The binder covers a patch of loops and adjoining strands that mixes acidic residues with prolines and aromatic rings. This surface belongs to a DUF1579 domain-containing protein from Sphingomonas, and the binder is an antibody Fv. All structures and outcomes described here are computed, and none is measured.

Target sequence: MSADDVRDLSGAWHGIFNYPHSAPPTDFEATINDSAGALVGSITEVDPITGETLTATLDGGRTGTRVHFTKYYEADDENFDTVFYEGQVAEDGLEIHGRWNIPGAWSGSFIMIRAKGAEATIEAGIAQTVR

Starting design and first lead: VH: QVQLVQSGAEVKKPGSSVKVSCKASGYTFYYNHIHWVRQAPGQGLEWIGYIGFYGGYTEYNQKFKDKATITADESTNTAYMELSSLRSEDTAVYYCARPGNLSNYWGQGTLVTVSS VL: DIQMTQSPSTLSASVGDRVTITCSASSSVKFLHWYQQKPGKAPKLLIYTASTLQSGVPARFSGSGSGTEFTLTISSLQPDDFATYYCHQSYETPYTFGQGTKVEVK

Structure prediction before any mutation:
């Protein structure tokens, strides 16, 4: 597998995003399809106020280790806005770290992680390499 | 129909204080934050700070941390900014805003005039 | 603090002209926005994150740039476009605005 294959972001990701202060982070689950750096996908998270599931779509791009995507909440109300994410993929391809932004408003940090891929497969010694 | 309505213009003496209100309607206050921005006569825009209700957080431009105090009352969906120890250079229009890319809302502005 | 410097400070133009306003940041910013303000009115967001038009903003407005250098372009100036324009970064506190560019009738 090439280094570019390790950086293919397709798959399931667990993430958190932080608010700019002491509020608890919000967990989210993302599923990404990465077609040669073109990103599309879906996100689910739990609304910390109501406990209801929120769903969103994402689209964006990856160039080398640089990743950016925009999250669009499916709810059509004034409480939820489009969120810009920009980050870097870690060398092992298992983590994305960066910042989120709502224009003119505020920003914070995020991290996304996924289960080990080719490296986890190699370390386990019994798993097949998957793509 | 999100709307931010600010309190009316104020004329103040040097050394006094003023409290500007910003009442929000049309959204759940807990999901959002209110920024304060000032504009002195003939001048540009200057960010003062904001209050975010989830987690109860304020953050200030260091320039204003001893001048401005930002608070909120969740029960009335109202944010406040108090300016203390007013001087003539504090004369400005003060805006509250709820930023966003799908929608971006600003109050109408509150003129605070500080004169002898 | 990230300083935002706009050029020019004032620009005289006629309806139909192509107008270009630049914004330089003192260090790299990831989140750069453009606002329009008319006298006696609150600012109005035009473009967010350098190049994305806010809903309802006419297509004659466009933005470009990254890092420290950003540009707002009005491809064919209309009467409604005479106003003051501000760039704004929301990358690093304190959030800052450029000093503004007034676009006025020639």
């Amino acid at each position: 597998m090439s280094a570019d294959d390790v950086r293919d972001l397709s798959g399931a990701w667990h993430g958190i995003f932080n608010y700019p202060h002491s509020a608890p982070p919000t967990d989210f689950e993302a599923t990404i399809n990465d077609s040669a750096g073109a990103l599309v996908g879906s996100i689910t998270e739990v609304d910390p106020i109501t406990g209801e599931t929120l769903t969103a779509t994402l689209d964006g791009g990856r160039t080398g280790t640089r990743v950016h995507f925009t999250k669009y909440y499916e709810a059509d109300d004034e409480n939820f806005d489009t969120v810009f994410y920009e980050g870097q993929v870690a060398e092992d391809g298992l983590e994305i770290h960066g910042r989120w932004n709502i224009p003119g408003a505020w920003s914070g940090s995020f991290i996304m992680i996924r289960a080990k891929g080719a490296e986890a497969t190699i370390e386990a010694g019994i798993a097949q390499t998957v793509r | 129909q999100v709307q931010l309505v600010q309190s009316g213009a104020e004329v103040k003496k040097p050394g006094s204080s003023v409290k500007v209100s910003c009442k929000a309607s049309g959204y759940t206050f807990y999901y959002n934050h209110i920024h304060w921005v000032r504009q002195a006569p003939g001048q540009g825009l200057e960010w003062i700070g904001y209050i975010g209700f989830y987690g109860g957080y304020t953050e200030y431009n260091q320039k204003f941390k001893d001048k401005a105090t930002i608070t909120a009352d969740e029960s009335t969906n109202t944010a406040y900014m108090e300016l203390s120890s007013l001087r003539s250079e504090d004369t400005a229009v003060y805006y509250c805003a709820r930023p966003g890319n799908l929608s971006n809302y600003w109050g109408q502005g509150t003129l605070v005039t500080v004169s002898s | 603090d990230i300083q935002m410097t706009q050029s020019p400070s004032t620009l005289s133009a006629s309806v139909g002209d192509r107008v270009t306003i630049t914004c330089s940041a003192s260090s790299s910013v990831k989140f750069l926005h453009w606002y329009q303000q008319k006298p006696g009115k609150a600012p109005k967001l035009l473009i967010y994150t350098a190049s994305t038009l806010q809903s309802g903003v006419p297509a004659r407005f466009s933005g470009s740039g990254s890092g420290t250098e950003f540009t707002l372009t009005i491809s064919s100036l209309q009467p409604d476009d005479f106003a003051t324009y501000y760039c704004h970064q929301s990358y690093e506190t304190p959030y800052t605005f450029g000093q503004g560019t007034k676009v006025e009738v020639k």

Numbering runs sequentially along each chain. Binder residues are labelled heavy-chain or light-chain, and unlabelled residues belong to the target.

## Mutant 1

Heavy-chain tyrosine 50 to phenylalanine, light-chain phenylalanine 31 to isoleucine and light-chain tyrosine 48 to isoleucine alter rings resting on Trp106, Asn101 and Phe84, respectively. The mutant's predicted hold on the target is weaker than the starting design's. No reliable complex emerges, so lost ring packing is only a possible cause.

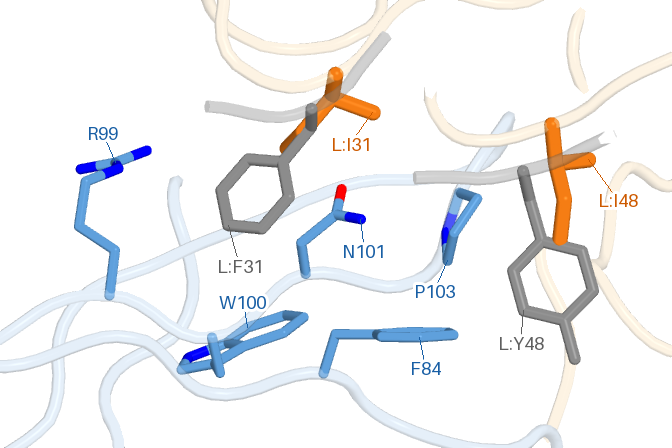
Light-chain phenylalanine 31 and tyrosine 48 to isoleucine near Phe84 and Asn101, with old side chains gray, new ones orange and target residues blue. Each close-up shows one of several predicted models, with close polar atoms joined by dashes; only those that persist from model to model count as bonds in the text.

## Mutant 2

Heavy-chain tyrosine 31 to aspartate replaces a ring that hydrogen-bonds to Asp47 and touches Ile49, Asn79 and Phe80, while heavy-chain leucine 102 to phenylalanine alters a contact with Asp81. Relative to the current lead, the pair is predicted to strongly disfavor complex formation. The binder's placement is uncertain, but Asp47 may repel the new carboxylate.

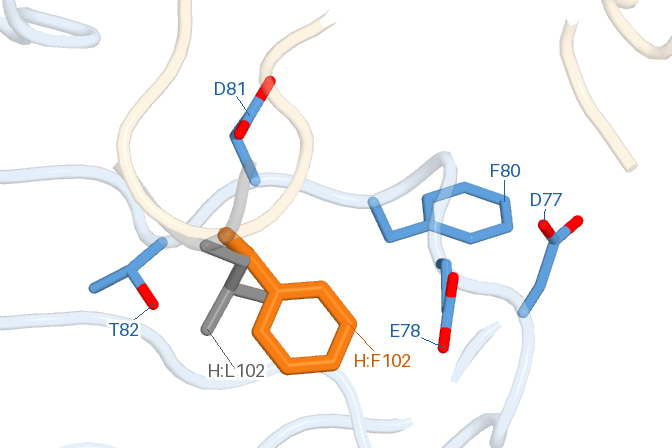
Heavy-chain leucine 102 to phenylalanine near Asp77, Glu78 and Asp81.

## Mutant 3

Heavy-chain arginine 98 to asparagine replaces a residue that salt-bridges Asp81 and hydrogen-bonds to the Glu78 backbone. Heavy-chain tyrosine 57, on Pro20 and His21, and light-chain tyrosine 48, on Phe84, both become phenylalanine. Predicted affinity is far lower than the current lead's. Without a dependable structure, the lost positive charge is a plausible but unproven cause.

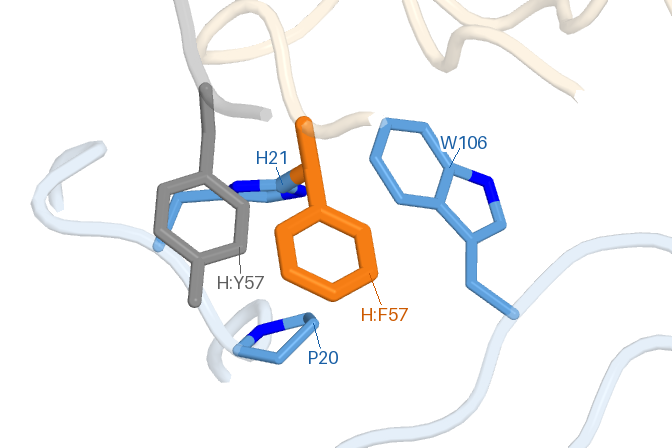
Heavy-chain tyrosine 57 to phenylalanine near Pro20, His21 and Trp106.

## Mutant 4

The swaps are heavy-chain threonine 28 to tyrosine, heavy-chain proline 99 to methionine and light-chain lysine 30 to tyrosine. The old residues respectively hydrogen-bond to Asn79, lie against Gly104 and Ala105, and salt-bridge Glu86. Modeling suggests that the binder loses affinity. Packing against Asn79 is added, but the proline's Ala105 contact, the salt bridge and neighboring hydrogen bonds to Glu78 and Asp81 disappear, probably outweighing it.

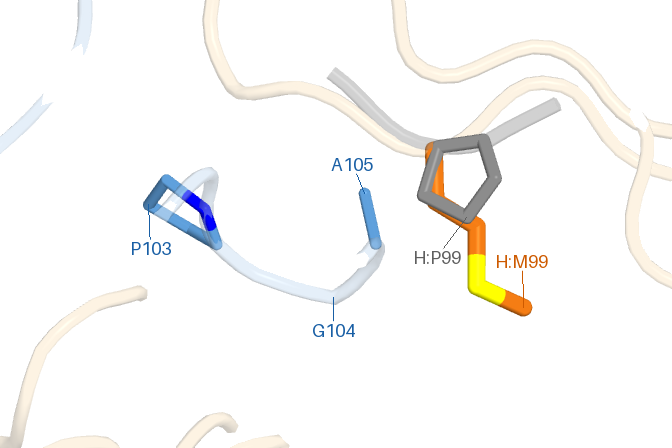
Heavy-chain proline 99 to methionine near Pro103, Gly104 and Ala105.

## Mutant 5

Heavy-chain glycine 55 to proline and light-chain tyrosine 95 to phenylalanine change residues that only graze the target, the first at His21 and Ala23, the second from Ala105 to Ser107. The binder's predicted hold is essentially unchanged, and the current lead stays. The proline settles against His21 and Ala23, and hydrogen bonds to Asn79 and Thr82 appear elsewhere, without evident benefit.

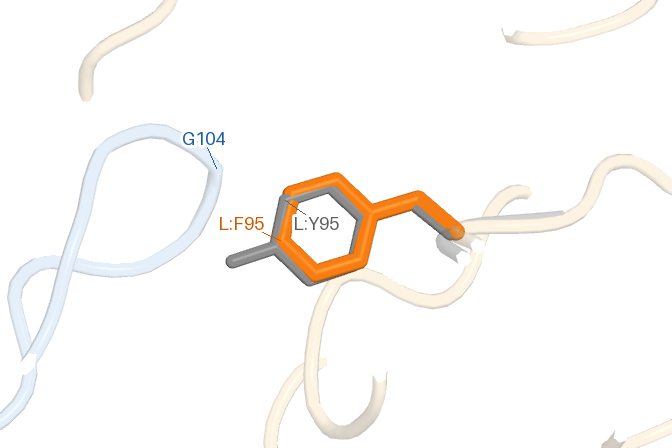
Light-chain tyrosine 95 to phenylalanine near Gly104, with the old binder superimposed on the new pose.

## Mutant 6

Heavy-chain tyrosine 31 to arginine replaces the ring bonded to Asp47, while light-chain tyrosine 48 to leucine and light-chain threonine 49 to serine shrink two neighbors of Phe84. Relative to the current lead, modeled complex formation seems largely unaffected, and the swaps are not kept. The arginine salt-bridges Asp47 and still touches Asn79 and Phe80, perhaps offsetting the withdrawal of both light-chain residues from Phe84.

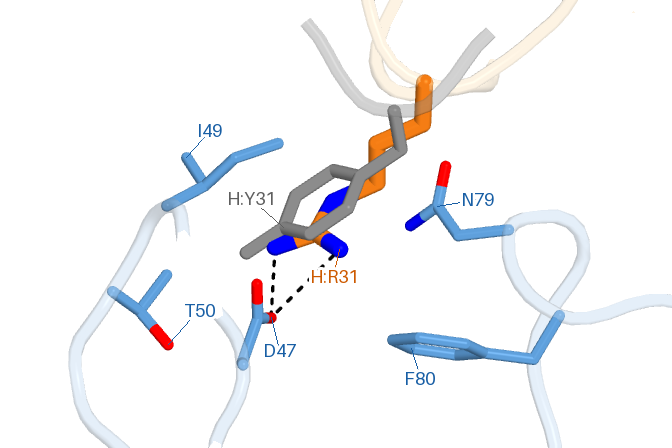
Heavy-chain tyrosine 31 to arginine near Asp47, Asn79 and Phe80.

## Mutant 7

Heavy-chain leucine 102 to asparagine accompanies light-chain serine 90 to asparagine. The leucine contacts Asp81, while the serine touches Gly104 and bonds through its backbone to Asn101. Predicted affinity is higher, and this mutant becomes the current lead. Light-chain Asn90 lies against Pro103 and Gly104, with a backbone-to-backbone hydrogen bond to the latter, whereas heavy-chain Asn102 makes no lasting contact. This points toward the light-chain swap, although neither is tested alone.

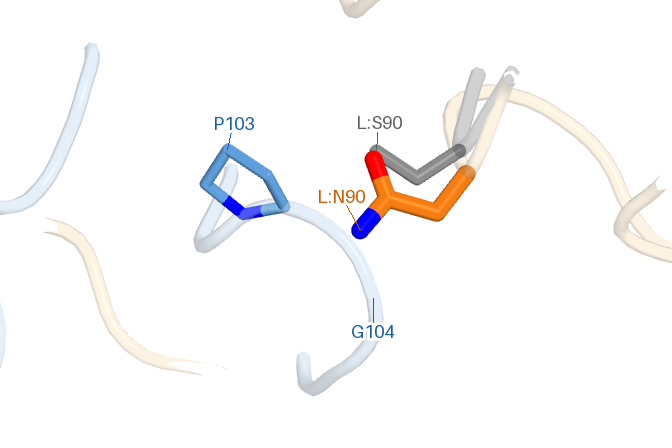
Light-chain serine 90 to asparagine near Pro103 and Gly104, with the old binder superimposed on the new pose.

## Mutant 8

Heavy-chain histidine 33 to alanine removes a ring that touches Ala105 and hydrogen-bonds to Trp106. With it come heavy-chain tyrosine 57 to leucine, at His21 and Trp106, and light-chain asparagine 90 to tyrosine, at Pro103 and Gly104. Modeling suggests a large loss of affinity. Neither heavy-chain position now reaches Trp106, the tyrosine lacks the Gly104 hydrogen bond, and heavy-chain Arg98 loses its salt bridge. Any of these could contribute.

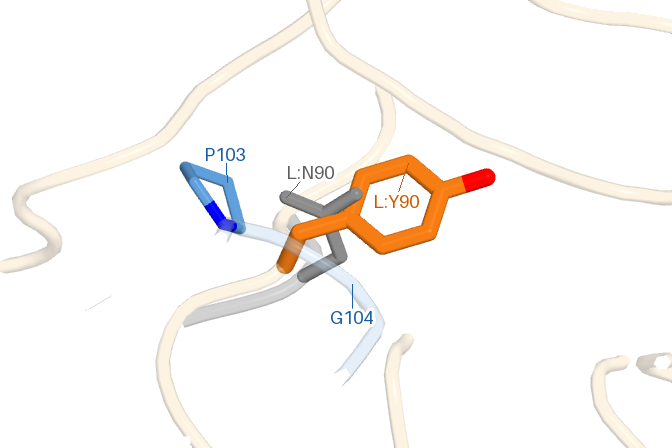
Light-chain asparagine 90 to tyrosine near Pro103 and Gly104.

## Mutant 9

Heavy-chain tyrosine 54 to aspartate removes a ring lying among Tyr19, Ala23, Pro48 and Trp106. Heavy-chain arginine 98 to histidine and light-chain asparagine 90 to leucine replace partners of Asp81 and Gly104, respectively. The mutant's predicted hold is weaker than the current lead's. The binder shifts, with the aspartate hydrogen-bonding to Ser22 and Ala23 and the histidine to Asp81. These bonds apparently cannot replace the lost ring packing, salt bridge and Gly104 bond.

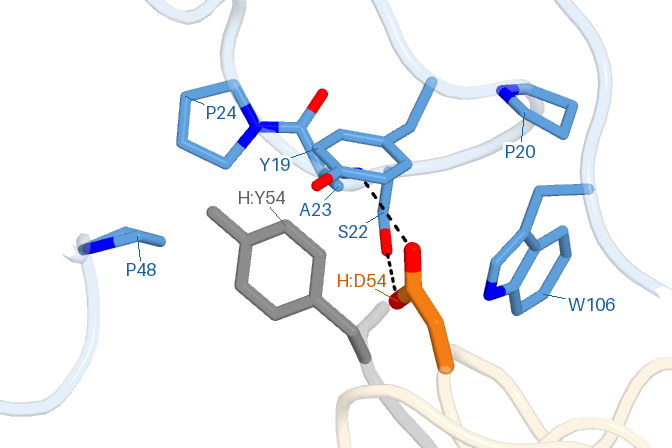
Heavy-chain tyrosine 54 to aspartate near Tyr19, Ser22, Ala23 and Pro48.

## Mutant 10

Heavy-chain asparagine 101 to proline replaces a hydrogen-bond partner of Thr82, and light-chain phenylalanine 31 to arginine replaces a ring against Phe84, Asn101 and Pro103. Relative to the current lead, the swaps seem to strongly disfavor the modeled complex. No trustworthy arrangement is found. Proline's inability to donate hydrogen bonds may matter, as may placing a charge against largely nonpolar neighbors.

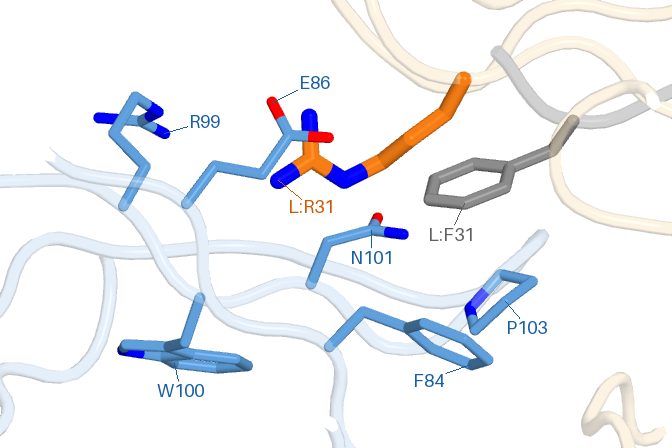
Light-chain phenylalanine 31 to arginine near Phe84, Asn101 and Pro103.

## Mutant 11

Heavy-chain tyrosine 57 to tryptophan enlarges the ring on His21 and Trp106, while light-chain asparagine 90 to tyrosine again alters the contact with Pro103 and Gly104. Computed affinity is lower than the current lead's. The tryptophan adds Pro20 packing and a hydrogen bond to His21, but the tyrosine gives up Pro103 and the Gly104 bond, possibly the costlier change.

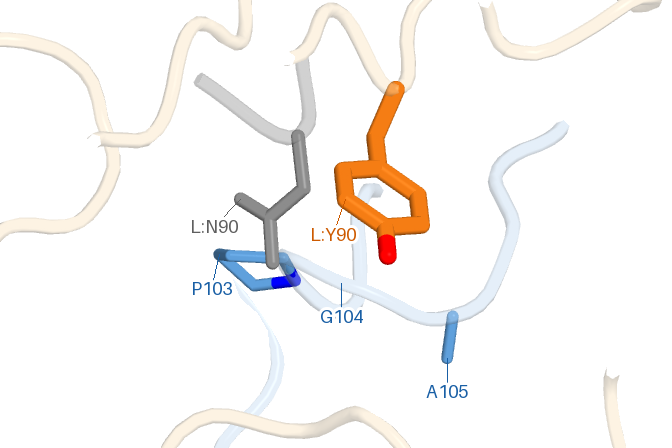
Light-chain asparagine 90 to tyrosine near Pro103, Gly104 and Ala105.

## Mutant 12

Heavy-chain histidine 33 to proline changes the contact with Ala105 and Trp106, and heavy-chain serine 103 to valine changes a residue that brushes Glu78. Modeling suggests that the binder gains affinity, and both swaps enter the current lead. The proline keeps the packing without the histidine's hydrogen bond, while the valine only skims the target. Heavy-chain Asn32 gains a hydrogen bond to Asp81, heavy-chain Gly100 gains one to Pro103, and heavy-chain Asn102 reaches Asp77, so the benefit may come from better-seated loops.

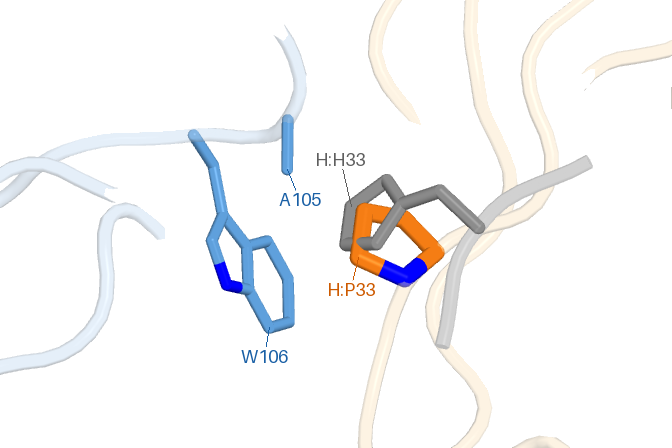
Heavy-chain histidine 33 to proline near Ala105 and Trp106.

## Mutant 13

Three heavy-chain swaps coincide: proline 33 to arginine at Ala105 and Trp106, arginine 98 to asparagine at Glu78 and Asp81, and asparagine 102 to histidine at Asp77 and Phe80 through Thr82. The predicted hold is far weaker than the current lead's. The new arginine touches only Trp106, the asparagine has no stable partner, and the histidine keeps only a backbone bond to Asp81. The unraveling of bonds around this acidic loop is a likely cause.

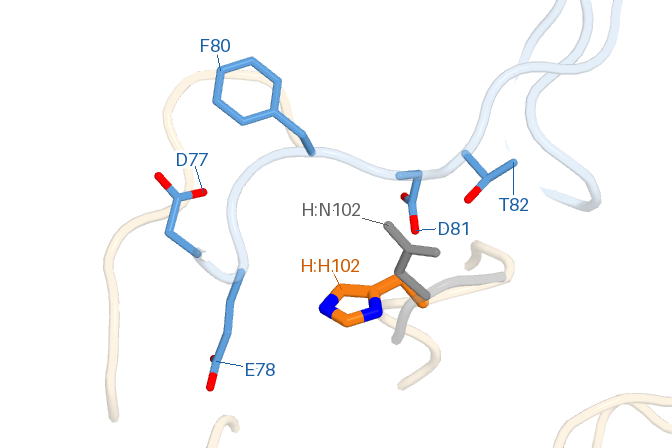
Heavy-chain asparagine 102 to histidine near Asp77, Asp81 and Thr82.

## Mutant 14

The heavy-chain swaps tyrosine 31 to asparagine, arginine 98 to isoleucine and glycine 100 to aspartate replace residues bonded to Asp47, Asp81 and Pro103, respectively. Relative to the current lead, they are expected to strongly disfavor complex formation. The new contacts cannot be assigned, but removing a positive charge and adding a negative one probably suits this acidic surface poorly.

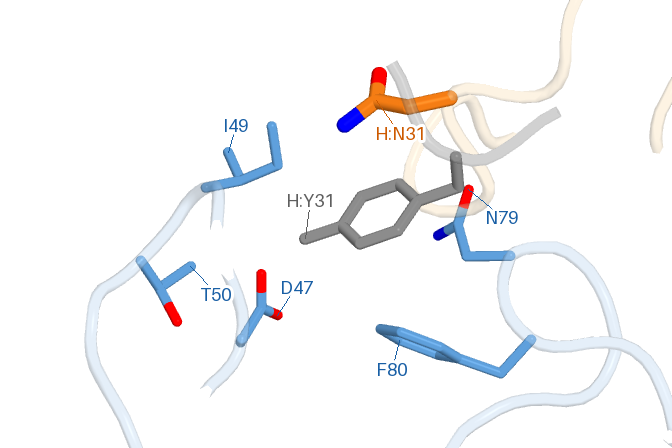
Heavy-chain tyrosine 31 to asparagine near Asp47, Ile49 and Phe80, with the mutant superimposed on the earlier pose.

## Mutant 15

Heavy-chain glycine 52 to proline and light-chain glutamine 54 to tyrosine alter residues without persistent target contacts. Light-chain lysine 30 to serine removes a positive charge that now sits near Arg66. Predicted affinity is higher than the current lead's, and all three swaps are kept. The proline meets Trp106, the serine hydrogen-bonds to Glu86, and the tyrosine remains unengaged. Elsewhere, heavy-chain contacts grow at Asp81 and Thr82 and recede at Ile49 and Pro103. Added packing and relieved repulsion may both help.

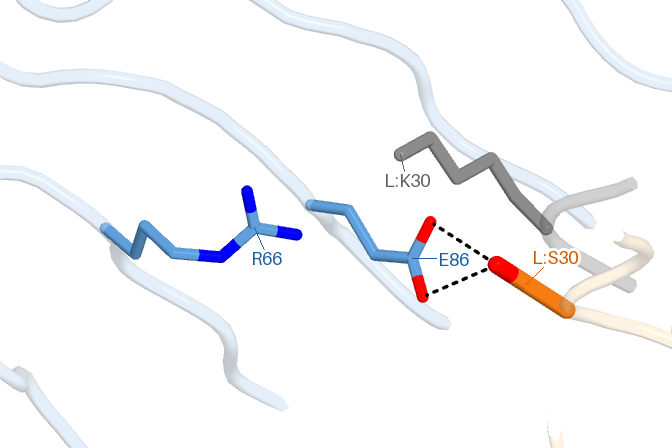
Light-chain lysine 30 to serine near Arg66 and Glu86.

## The resulting interface

Mutant 15 is the best design overall, with predicted binding far stronger than at the start. It carries heavy-chain Pro33, Pro52, Asn102 and Val103, together with light-chain Ser30, Tyr54 and Asn90.

Final design: VH: QVQLVQSGAEVKKPGSSVKVSCKASGYTFYYNPIHWVRQAPGQGLEWIGYIPFYGGYTEYNQKFKDKATITADESTNTAYMELSSLRSEDTAVYYCARPGNNVNYWGQGTLVTVSS VL: DIQMTQSPSTLSASVGDRVTITCSASSSVSFLHWYQQKPGKAPKLLIYTASTLYSGVPARFSGSGSGTEFTLTISSLQPDDFATYYCHQNYETPYTFGQGTKVEVK

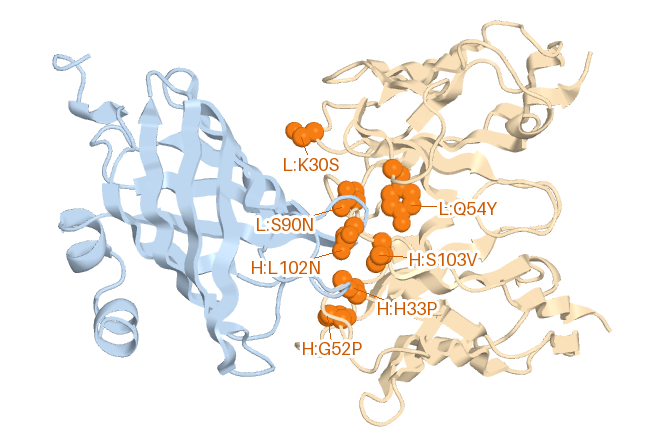
The final complex, with the target pale blue, the binder pale orange and side chains that differ from the start as orange spheres.

At the acidic loop from Asp77 to Thr82, the predictions favor a positive charge surrounded by hydrogen-bonding groups, supplied by heavy-chain Arg98 and heavy-chain Asn32, Asn101 and Asn102. Nearby, they favor aromatic rings, with heavy-chain Tyr31 at Asp47 and Phe80, where arginine also appears tolerated, and heavy-chain Tyr54 at Tyr19 and Pro48. Light-chain Phe31 likewise covers Phe84 and Asn101.

From Pro103 to Trp106, they favor compact packing from heavy-chain Pro33, Pro52 and Pro99, with hydrogen bonds to the target backbone from light-chain Asn90, light-chain His33 and heavy-chain His35. A small, neutral polar residue seems to suit light-chain position 30, near both Arg66 and Glu86.

Because no swap is tested alone, these preferences remain inferences. Taken together, the predictions favor designs that avoid replacing heavy-chain Arg98, exchanging interface tyrosines for aspartate, removing the ring of light-chain Phe31, or placing tyrosine or leucine at light-chain position 90.